# Reading a minibinder's interface with sulfopyruvate decarboxylase

Target, from the alpha subunit of a Nitrospirota sulfopyruvate decarboxylase: MIESDVFVQALENLGVNFFTGVPDSLLGGIIEELLTRKLYTPAVREDEAVAMAAGAYMAGKVSAVLMQNSGLGTALNTLISLNMIYRQPCILLVSWRGFEGKDAPEHLVMGETMPQLLDTMRIPHRTLSEPTMMDDLRWVGQTVMKQRIPVALLIKKGIIKGLHP

Starting binder, 79 residues: GREERGEIFLANLADPNFRAAFFSAYSMFEQFAAQGVPTPENLAELERAIRSVPLPDAVKDALVEAFRDLAEEVREIRS

Co-folded model of the target and the binder:
Amino acid sequence: MIESDVFVQALENLGVNFFTGVPDSLLGGIIEELLTRKLYTPAVREDEAVAMAAGAYMAGKVSAVLMQNSGLGTALNTLISLNMIYRQPCILLVSWRGFEGKDAPEHLVMGETMPQLLDTMRIPHRTLSEPTMMDDLRWVGQTVMKQRIPVALLIKKGIIKGLHP
Amino acid sequence: GREERGEIFLANLADPNFRAAFFSAYSMFEQFAAQGVPTPENLAELERAIRSVPLPDAVKDALVEAFRDLAEEVREIRS
Repeated sequence: MIESDVFVQALENLGVNFFTGVPDSLLGGIIEELLTRKLYTPAVREDEAVAMAAGAYMAGKVSAVLMQNSGLGTALNTLISLNMIYRQPCILLVSWRGFEGKDAPEHLVMGETMPQLLDTMRIPHRTLSEPTMMDDLRWVGQTVMKQRIPVALLIKKGIIKGLHP
Repeated sequence: GREERGEIFLANLADPNFRAAFFSAYSMFEQFAAQGVPTPENLAELERAIRSVPLPDAVKDALVEAFRDLAEEVREIRS
């Protein structure tokens, strides 16, 4: 498992300096670490969070947005109709609820279909892996800056250490 | 400039009034841009919406400036 402080530090070292989003329990360790560093600005909805990330980019920041995968549905129109088209980039840190059908019933359809949804939205994405964490983060940071579009990092249950072992 | 605007945005991104003003303007901008390049009348309407929110004038100025810059980027993308 990846330690939350190691993960957040690696993002900061890559230049990510604005974090917002809607919390999810699979991202709890990351959110706690961001709060300790005073880097996290919560949003009420995922589309608001994506808009705030665009605002931070307009202000010269490199943004990350935390959400569970169902939040892609909430943010769909904002991501496609503005951020993608008009080059308002952000890193989407997306918890993969319902991966392999192992979750509450409301997560099963989005858990199965999330990769196809991202492909349909033309959002480049990669699944975070512990052995390749630095390569995955480097790819996300380079892709978001080079292409100036939303880029997603998918985070499975158990990959990032939660609150207190 | 752009760096000063970044500092103003960061200082206000937790303020509900700032978030509401920005998100409202971003949503309006989406509608204008779907019709083509936003017009001067579109940007005037967006500015009125921003200035109607209880925020300091310097913060409202930064918001208006940011959306004017975005409109120029849209013009460049569509050219």

The site centres on helical target surfaces spanning Asp47 to Ala59 and Asn77 to Tyr86, flanked by strand residue Phe18 and loop residues including Arg148. The binder meets it with helices 1, 2 and 4 and its C-terminal loop. Every structure and binding effect described here is predicted, not measured.

Each variant is compared with the parent, the best design so far. All edits are to the binder.

## Helix 1 and the target's Met58 and Phe18

Does p.Arg5Asn help or harm binding?

Prediction: Neither, really. In helix 1, Arg5 hydrogen-bonds to the backbone of target Met58, while the shorter Asn makes no lasting contact. Binder Phe9 picks up target Ala56. The hydrogen bond appears dispensable, and the parent stays.

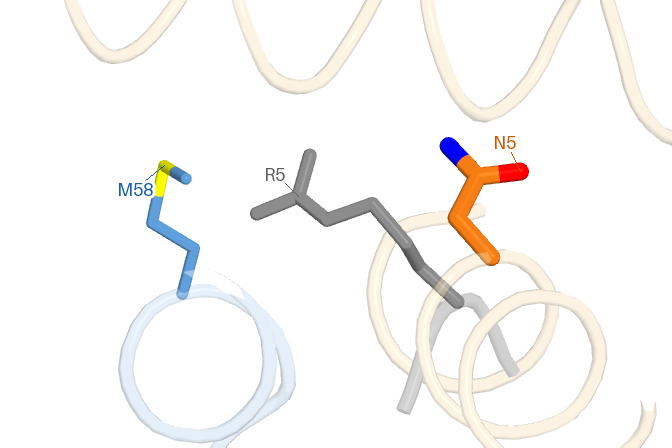
p.Arg5Asn near target Met58, with the old side chain gray, the new one orange and target residues blue. Only one of the repeated predictions is pictured each time, with dashes for its possible hydrogen bonds; the description keeps to bonds found in a majority of the models.

Is it true that p.Leu13Val + p.Arg68Lys would leave binding unaffected?

Prediction: No, binding would rise greatly. Val13 keeps leucine's contact with target Phe18 and adds Thr41, while binder Phe9 gains target Ala56. Position 68, in helix 4, has no stable target contact either way. Compact valine may seat helix 1 better, though neither edit is tested alone. This variant becomes the parent.

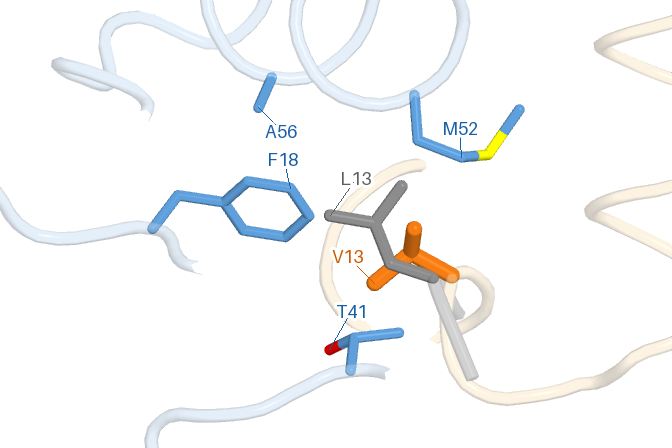
p.Leu13Val with target Phe18, Thr41, Met52 and Ala56.

## Helix 2 and the C-terminal loop

Does p.Phe23Arg + p.Tyr26Leu sacrifice binding strength?

Prediction: Yes, a great deal. In the parent's helix 2, Phe23 lies against target Asp47, Glu48 and Ala51. Tyr26 covers target Ala51, Ala54, Thr78 and Leu82 and hydrogen-bonds to Asn83. The variant has no reliable placement on the target, plausibly because both broad rings are gone. The parent stays.

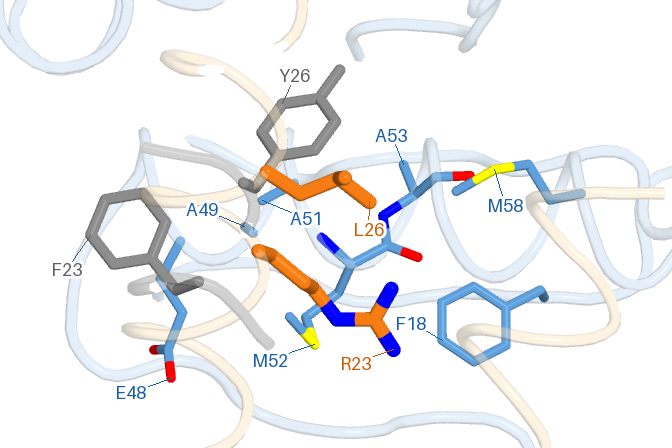
p.Phe23Arg + p.Tyr26Leu, overlaid on the parent's pose, near target Glu48, Ala51, Met52 and Met58.

Does p.Phe23Arg + p.Tyr26Ala + p.Gln35Ser help or harm binding?

Prediction: It harms. Arg23 touches target Ala51 and hydrogen-bonds to Thr78, but forms no salt bridge with the acidic residues Phe23 covered. Ala26 only grazes target Ala51 and Leu82, losing the bond to Asn83. Position 35 stays off the interface. Lost aromatic packing is again a likely cost, and the parent stays.

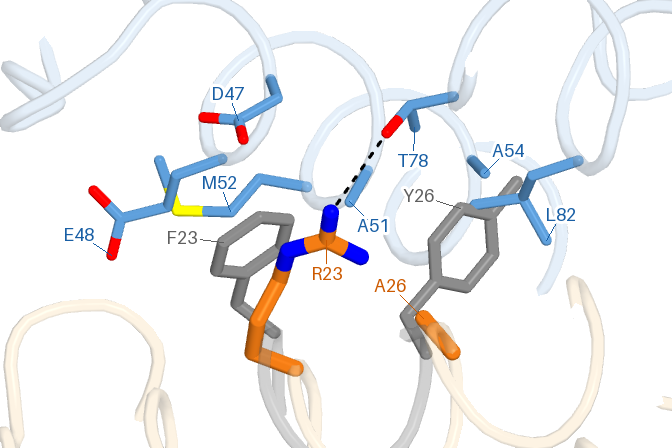
p.Phe23Arg and p.Tyr26Ala with target Asp47, Glu48, Ala51, Thr78 and Leu82.

Is it true that p.Arg78Leu would leave binding unaffected?

Prediction: No, binding would rise. Loop residue Arg78 hydrogen-bonds to target Tyr86, whereas leucine makes no lasting target contact. Binder Phe29 now packs against Tyr86 and forms a backbone hydrogen bond with it. Removing arginine may let this tyrosine settle against helix 2. The edit is carried forward.

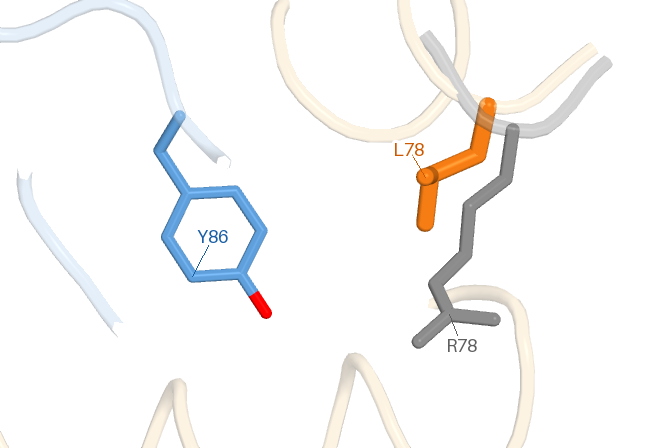
p.Arg78Leu beside target Tyr86.

Does p.Arg2Glu + p.Arg19Leu + p.Glu73Leu sacrifice binding strength?

Prediction: Yes, heavily. In the parent, Arg2 of helix 1 hydrogen-bonds to the backbone of target Met58. Arg19 of helix 2 rests on target Met52 and forms a salt bridge with Glu48, and loop residue Glu73 pairs with target Arg148. The replacements cannot reproduce these polar links, which may explain why no dependable complex emerges. The parent stays.

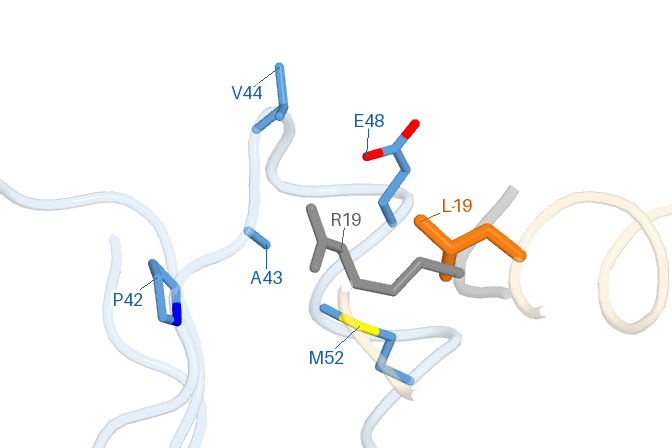
p.Arg19Leu with target Pro42, Val44, Glu48 and Met52.

## The surface around target Met52 and Gly55

Does p.Phe22Arg help or harm binding?

Prediction: It harms severely. Phe22, in helix 2, covers target Ala51, Met52, Gly55 and Met58. Glycine's lack of a side chain leaves room for a flat ring, and this nonpolar patch probably cannot accommodate arginine's charge. This edit alone leaves the binding position uncertain, so Phe22 stays.

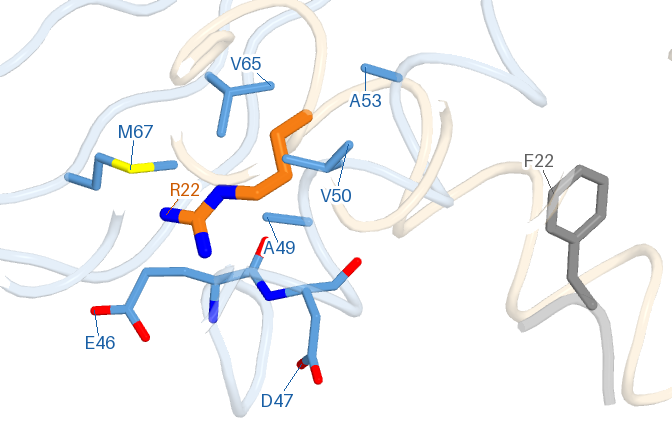
p.Phe22Arg, overlaid on the parent's pose, with target Glu46, Asp47, Val50 and Met67.

Is it true that p.Phe9Tyr + p.Val13Asn + p.Phe23His would leave binding unaffected?

Prediction: No, binding would drop sharply. Tyr9 keeps phenylalanine's packing on target Phe18, Met52, Gly55, Ala56 and Ala59, adding hydrogen bonds to the Met52 and Ala56 backbone. Asn13 retains target Phe18 but loses Thr41 and Met52, and His23 keeps the old contacts. These shifts hardly explain so large a drop, though burying polar groups may be costly. The parent stays.

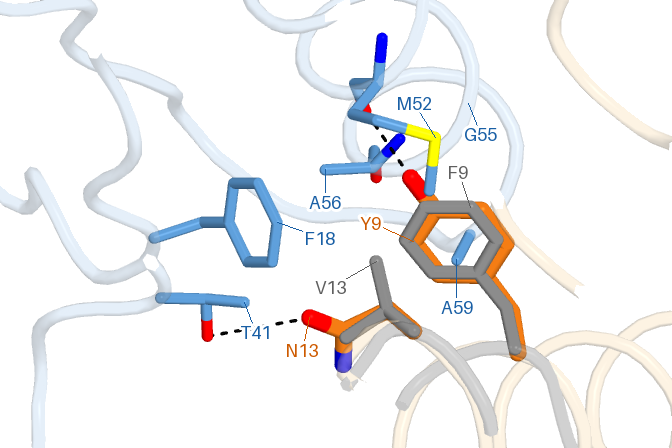
p.Phe9Tyr and p.Val13Asn with target Phe18, Thr41, Met52, Gly55, Ala56 and Ala59.

## The target's Asn77 to Tyr86 stretch and acidic edge

Does p.Val53Thr + p.Leu63Thr + p.Val74Pro sacrifice binding strength?

Prediction: No, strength improves. Positions 53, in a loop, and 63, in helix 4, have no stable target contacts before or after. In the C-terminal loop, Pro74 gives up valine's packing on target Tyr86 and just brushes Ile85. Binder Arg19, Tyr26 and Phe29 gain the target's Pro42 backbone, Thr78 and Leu82, respectively, while helix 1 sheds some packing. The benefit may be indirect and cannot be assigned to one edit. All three are carried forward.

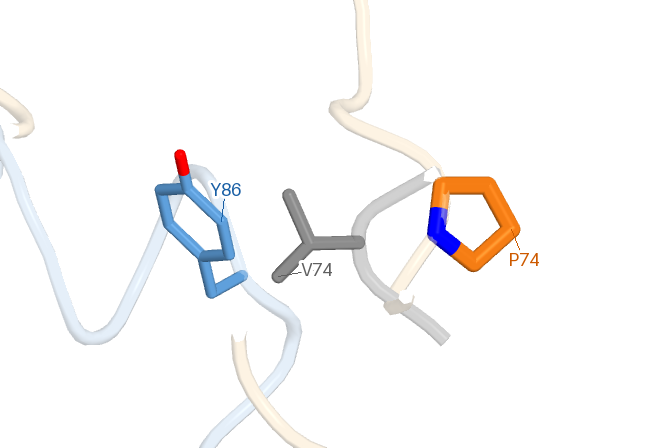
p.Val74Pro beside target Tyr86.

Does p.Tyr26Glu + p.Glu30Pro + p.Ser79Asn help or harm binding?

Prediction: It harms greatly. Glu26 puts a charge where tyrosine covered target Ala51, Ala54 and Leu82. Proline cannot make Glu30's hydrogen bonds to target Asn77 and Thr78, and may distort helix 2. Terminal Ser79 has no stable target contact to lose. The variant finds no convincing fit, and the parent stays.

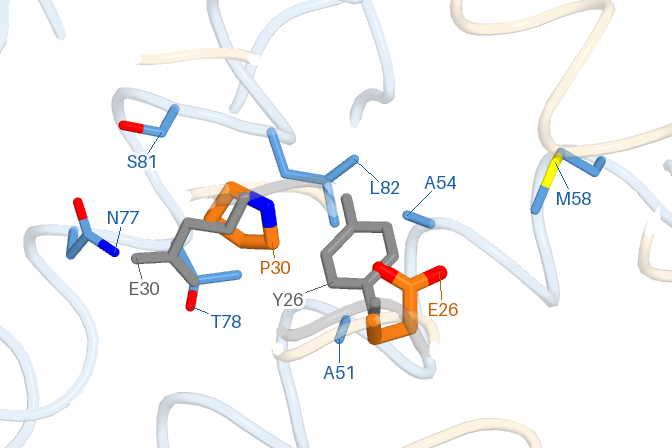
p.Tyr26Glu and p.Glu30Pro with target Ala51, Ala54, Asn77, Thr78 and Leu82.

Is it true that p.Phe23Tyr would leave binding unaffected?

Prediction: Yes, essentially unaffected. The ring still lies against target Asp47 and Glu48, and tyrosine adds hydrogen bonds to Arg45 and Asp47. At this polar edge, those bonds may merely replace bonds to water. The parent keeps Phe23.

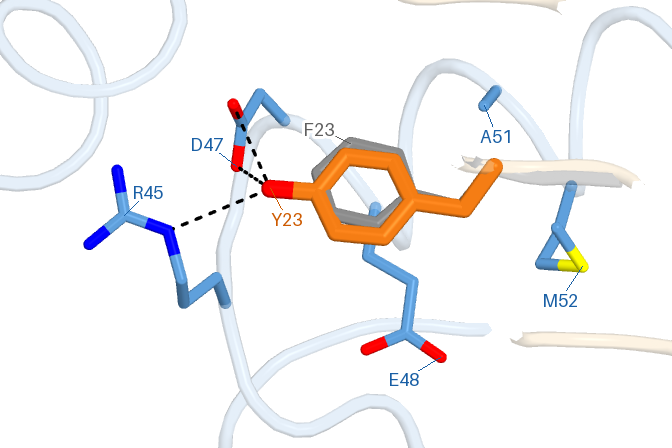
p.Phe23Tyr with target Arg45, Asp47, Glu48, Ala51 and Met52.

## Helices 1 and 4 and their neighbours

Does p.Phe9Thr + p.Phe23Asn + p.Leu70Phe sacrifice binding strength?

Prediction: Yes, much of it. Small polar residues replace the rings covering target Met52, Gly55 and Ala56 (Phe9) and Asp47 and Glu48 (Phe23). In helix 4, a bulkier ring replaces Leu70, which fits against target Met58, Tyr86 and Gln88. No trustworthy arrangement emerges, and any of the edits could contribute. The parent stays.

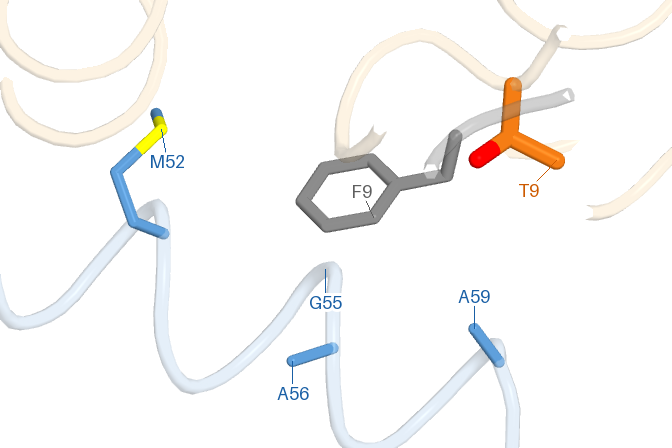
p.Phe9Thr, overlaid on the parent's pose, with target Met52, Gly55, Ala56 and Ala59.

Does p.Val13Phe + p.Arg75Leu + p.Glu76Asp help or harm binding?

Prediction: It harms. Phe13 keeps target Phe18 and spreads onto Gly55 and Ala56, while binder Phe9 leaves those two and Met52 for Met58 and Ala59. The rings seem to compete for space. In the loop, Leu75 keeps arginine's contact with target Tyr86 and adds Ile85, and Asp76 newly grazes target Arg87. The parent stays.

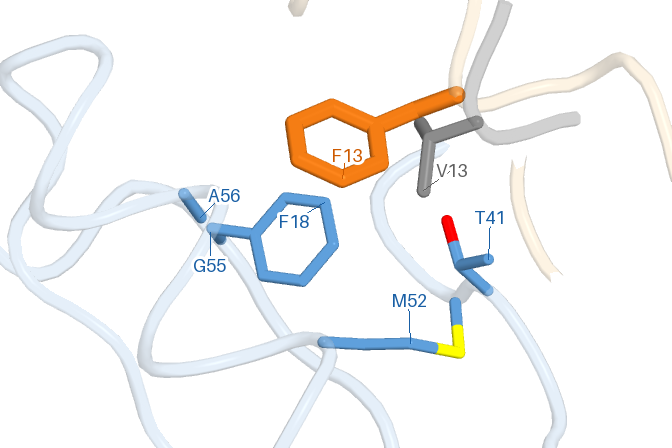
p.Val13Phe with target Phe18, Thr41, Met52, Gly55 and Ala56.

Is it true that p.Leu70Val + p.Glu76Lys would leave binding unaffected?

Prediction: No, binding would drop. Val70 still touches target Met58 and Tyr86 but no longer reaches Gln88, suggesting a looser fit. Position 76 stays off the interface, though its reversed charge could matter near target Arg87. The parent stays.

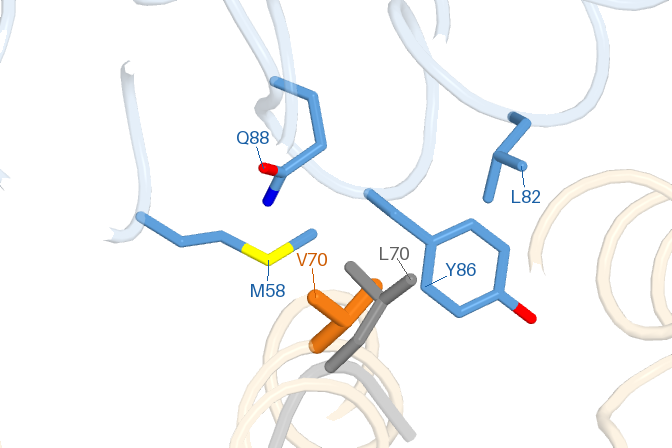
p.Leu70Val with target Met58, Leu82, Tyr86 and Gln88.

Does p.Phe29Arg + p.Glu73Pro + p.Arg75Gln sacrifice binding strength?

Prediction: Yes, substantially. In the parent, Phe29 of helix 2 lies against target Leu82 and Tyr86, Glu73 pairs with target Arg148, and Arg75 rests on Tyr86. The variant cannot be placed with confidence, perhaps because it adds charge to a nonpolar contact while removing the salt bridge. The parent stays.

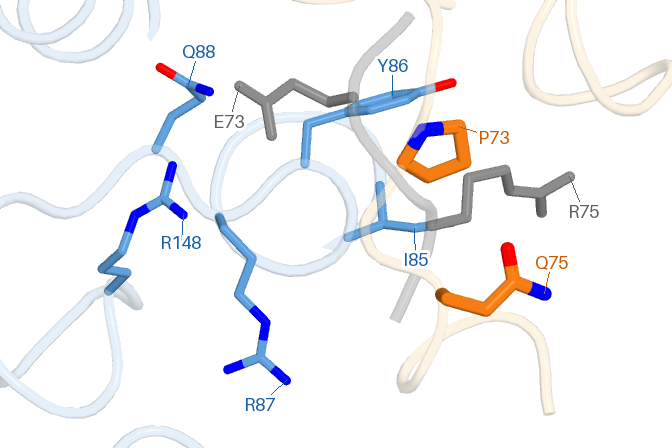
p.Glu73Pro and p.Arg75Gln with target Ile85, Tyr86, Arg87, Gln88 and Arg148.

Does p.Phe9Gln help or harm binding?

Prediction: It harms severely. Phe9 covers target Met52, Gly55 and Ala56, and with glutamine no well-defined complex emerges. A flexible, polar amide is probably a poor substitute for a nonpolar ring here. This single edit isolates the importance of Phe9, which stays.

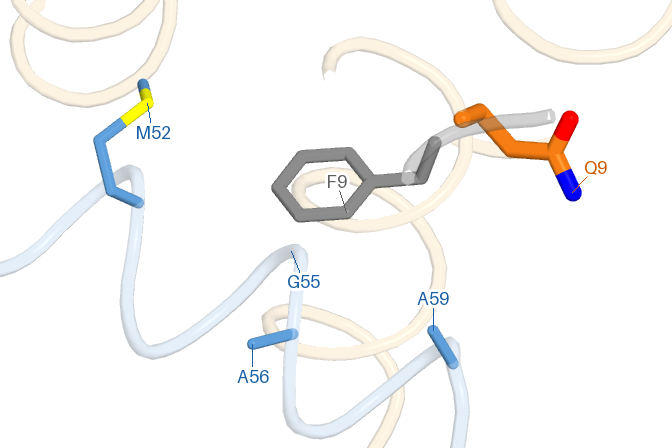
p.Phe9Gln, overlaid on the parent's pose, with target Met52, Gly55, Ala56 and Ala59.

Is it true that p.Val13Ala + p.Glu30Lys + p.Leu70Phe would leave binding unaffected?

Prediction: No, binding would drop steeply. Ala13 still touches target Phe18, and Phe70 adds target Leu82 to leucine's contacts. Lys30 lies along target Asn77, Ser81 and Leu82 but loses glutamate's hydrogen bonds to Asn77 and Thr78. That loss is a plausible cause, though it is not isolated. The parent stays.

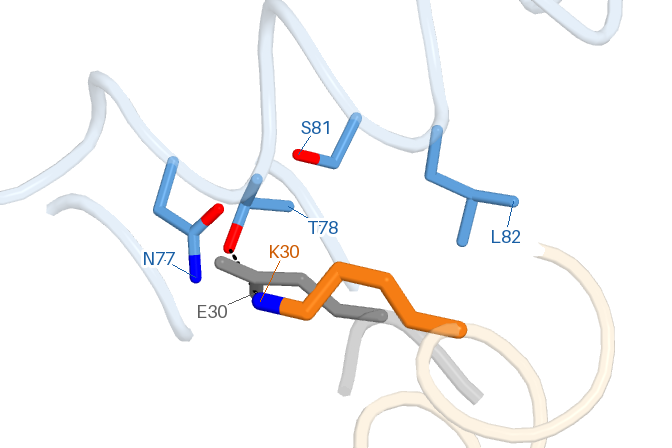
p.Glu30Lys with target Asn77, Thr78, Ser81 and Leu82.

## What this target wants

The best design, predicted to bind far better than the start, carries p.Leu13Val + p.Val53Thr + p.Leu63Thr + p.Arg68Lys + p.Val74Pro + p.Arg78Leu.

Its sequence: GREERGEIFLANVADPNFRAAFFSAYSMFEQFAAQGVPTPENLAELERAIRSTPLPDAVKDATVEAFKDLAEEPREILS

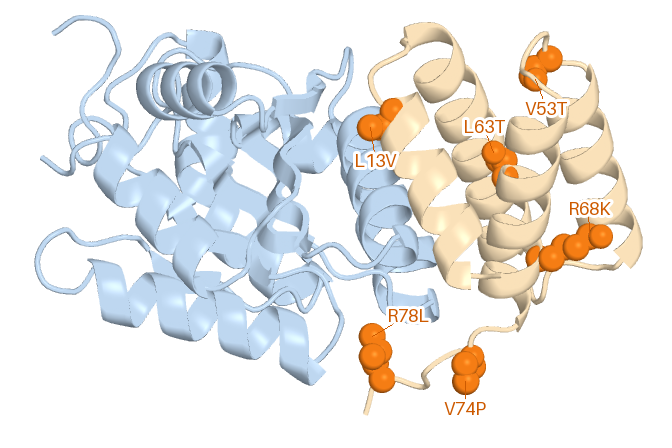
The final complex, with the target pale blue, the binder pale orange and side chains that differ from the start as orange spheres.

The predictions most clearly favor nonpolar rings at binder positions 9 and 22, over target Met52 and Gly55. Evidence from combined edits also favors Tyr26 across target Ala51, Ala54 and Leu82, Phe29 against target Leu82 and Tyr86, compact Val13 beside target Phe18, and Leu70 between target Met58, Tyr86 and Gln88. Position 23 accepts either phenylalanine or tyrosine, and leucine outperforms arginine at 78.

Around this core, the predictions favor keeping binder Arg19 near target Pro42, Glu30 bonded to target Asn77 and Thr78, and Glu73 paired with target Arg148, although none is tested alone. They disfavor replacing the central rings with small or charged residues, making the Phe9 patch polar, or crowding it from position 13. Extra hydrogen bonds do not, by themselves, ensure better predicted binding.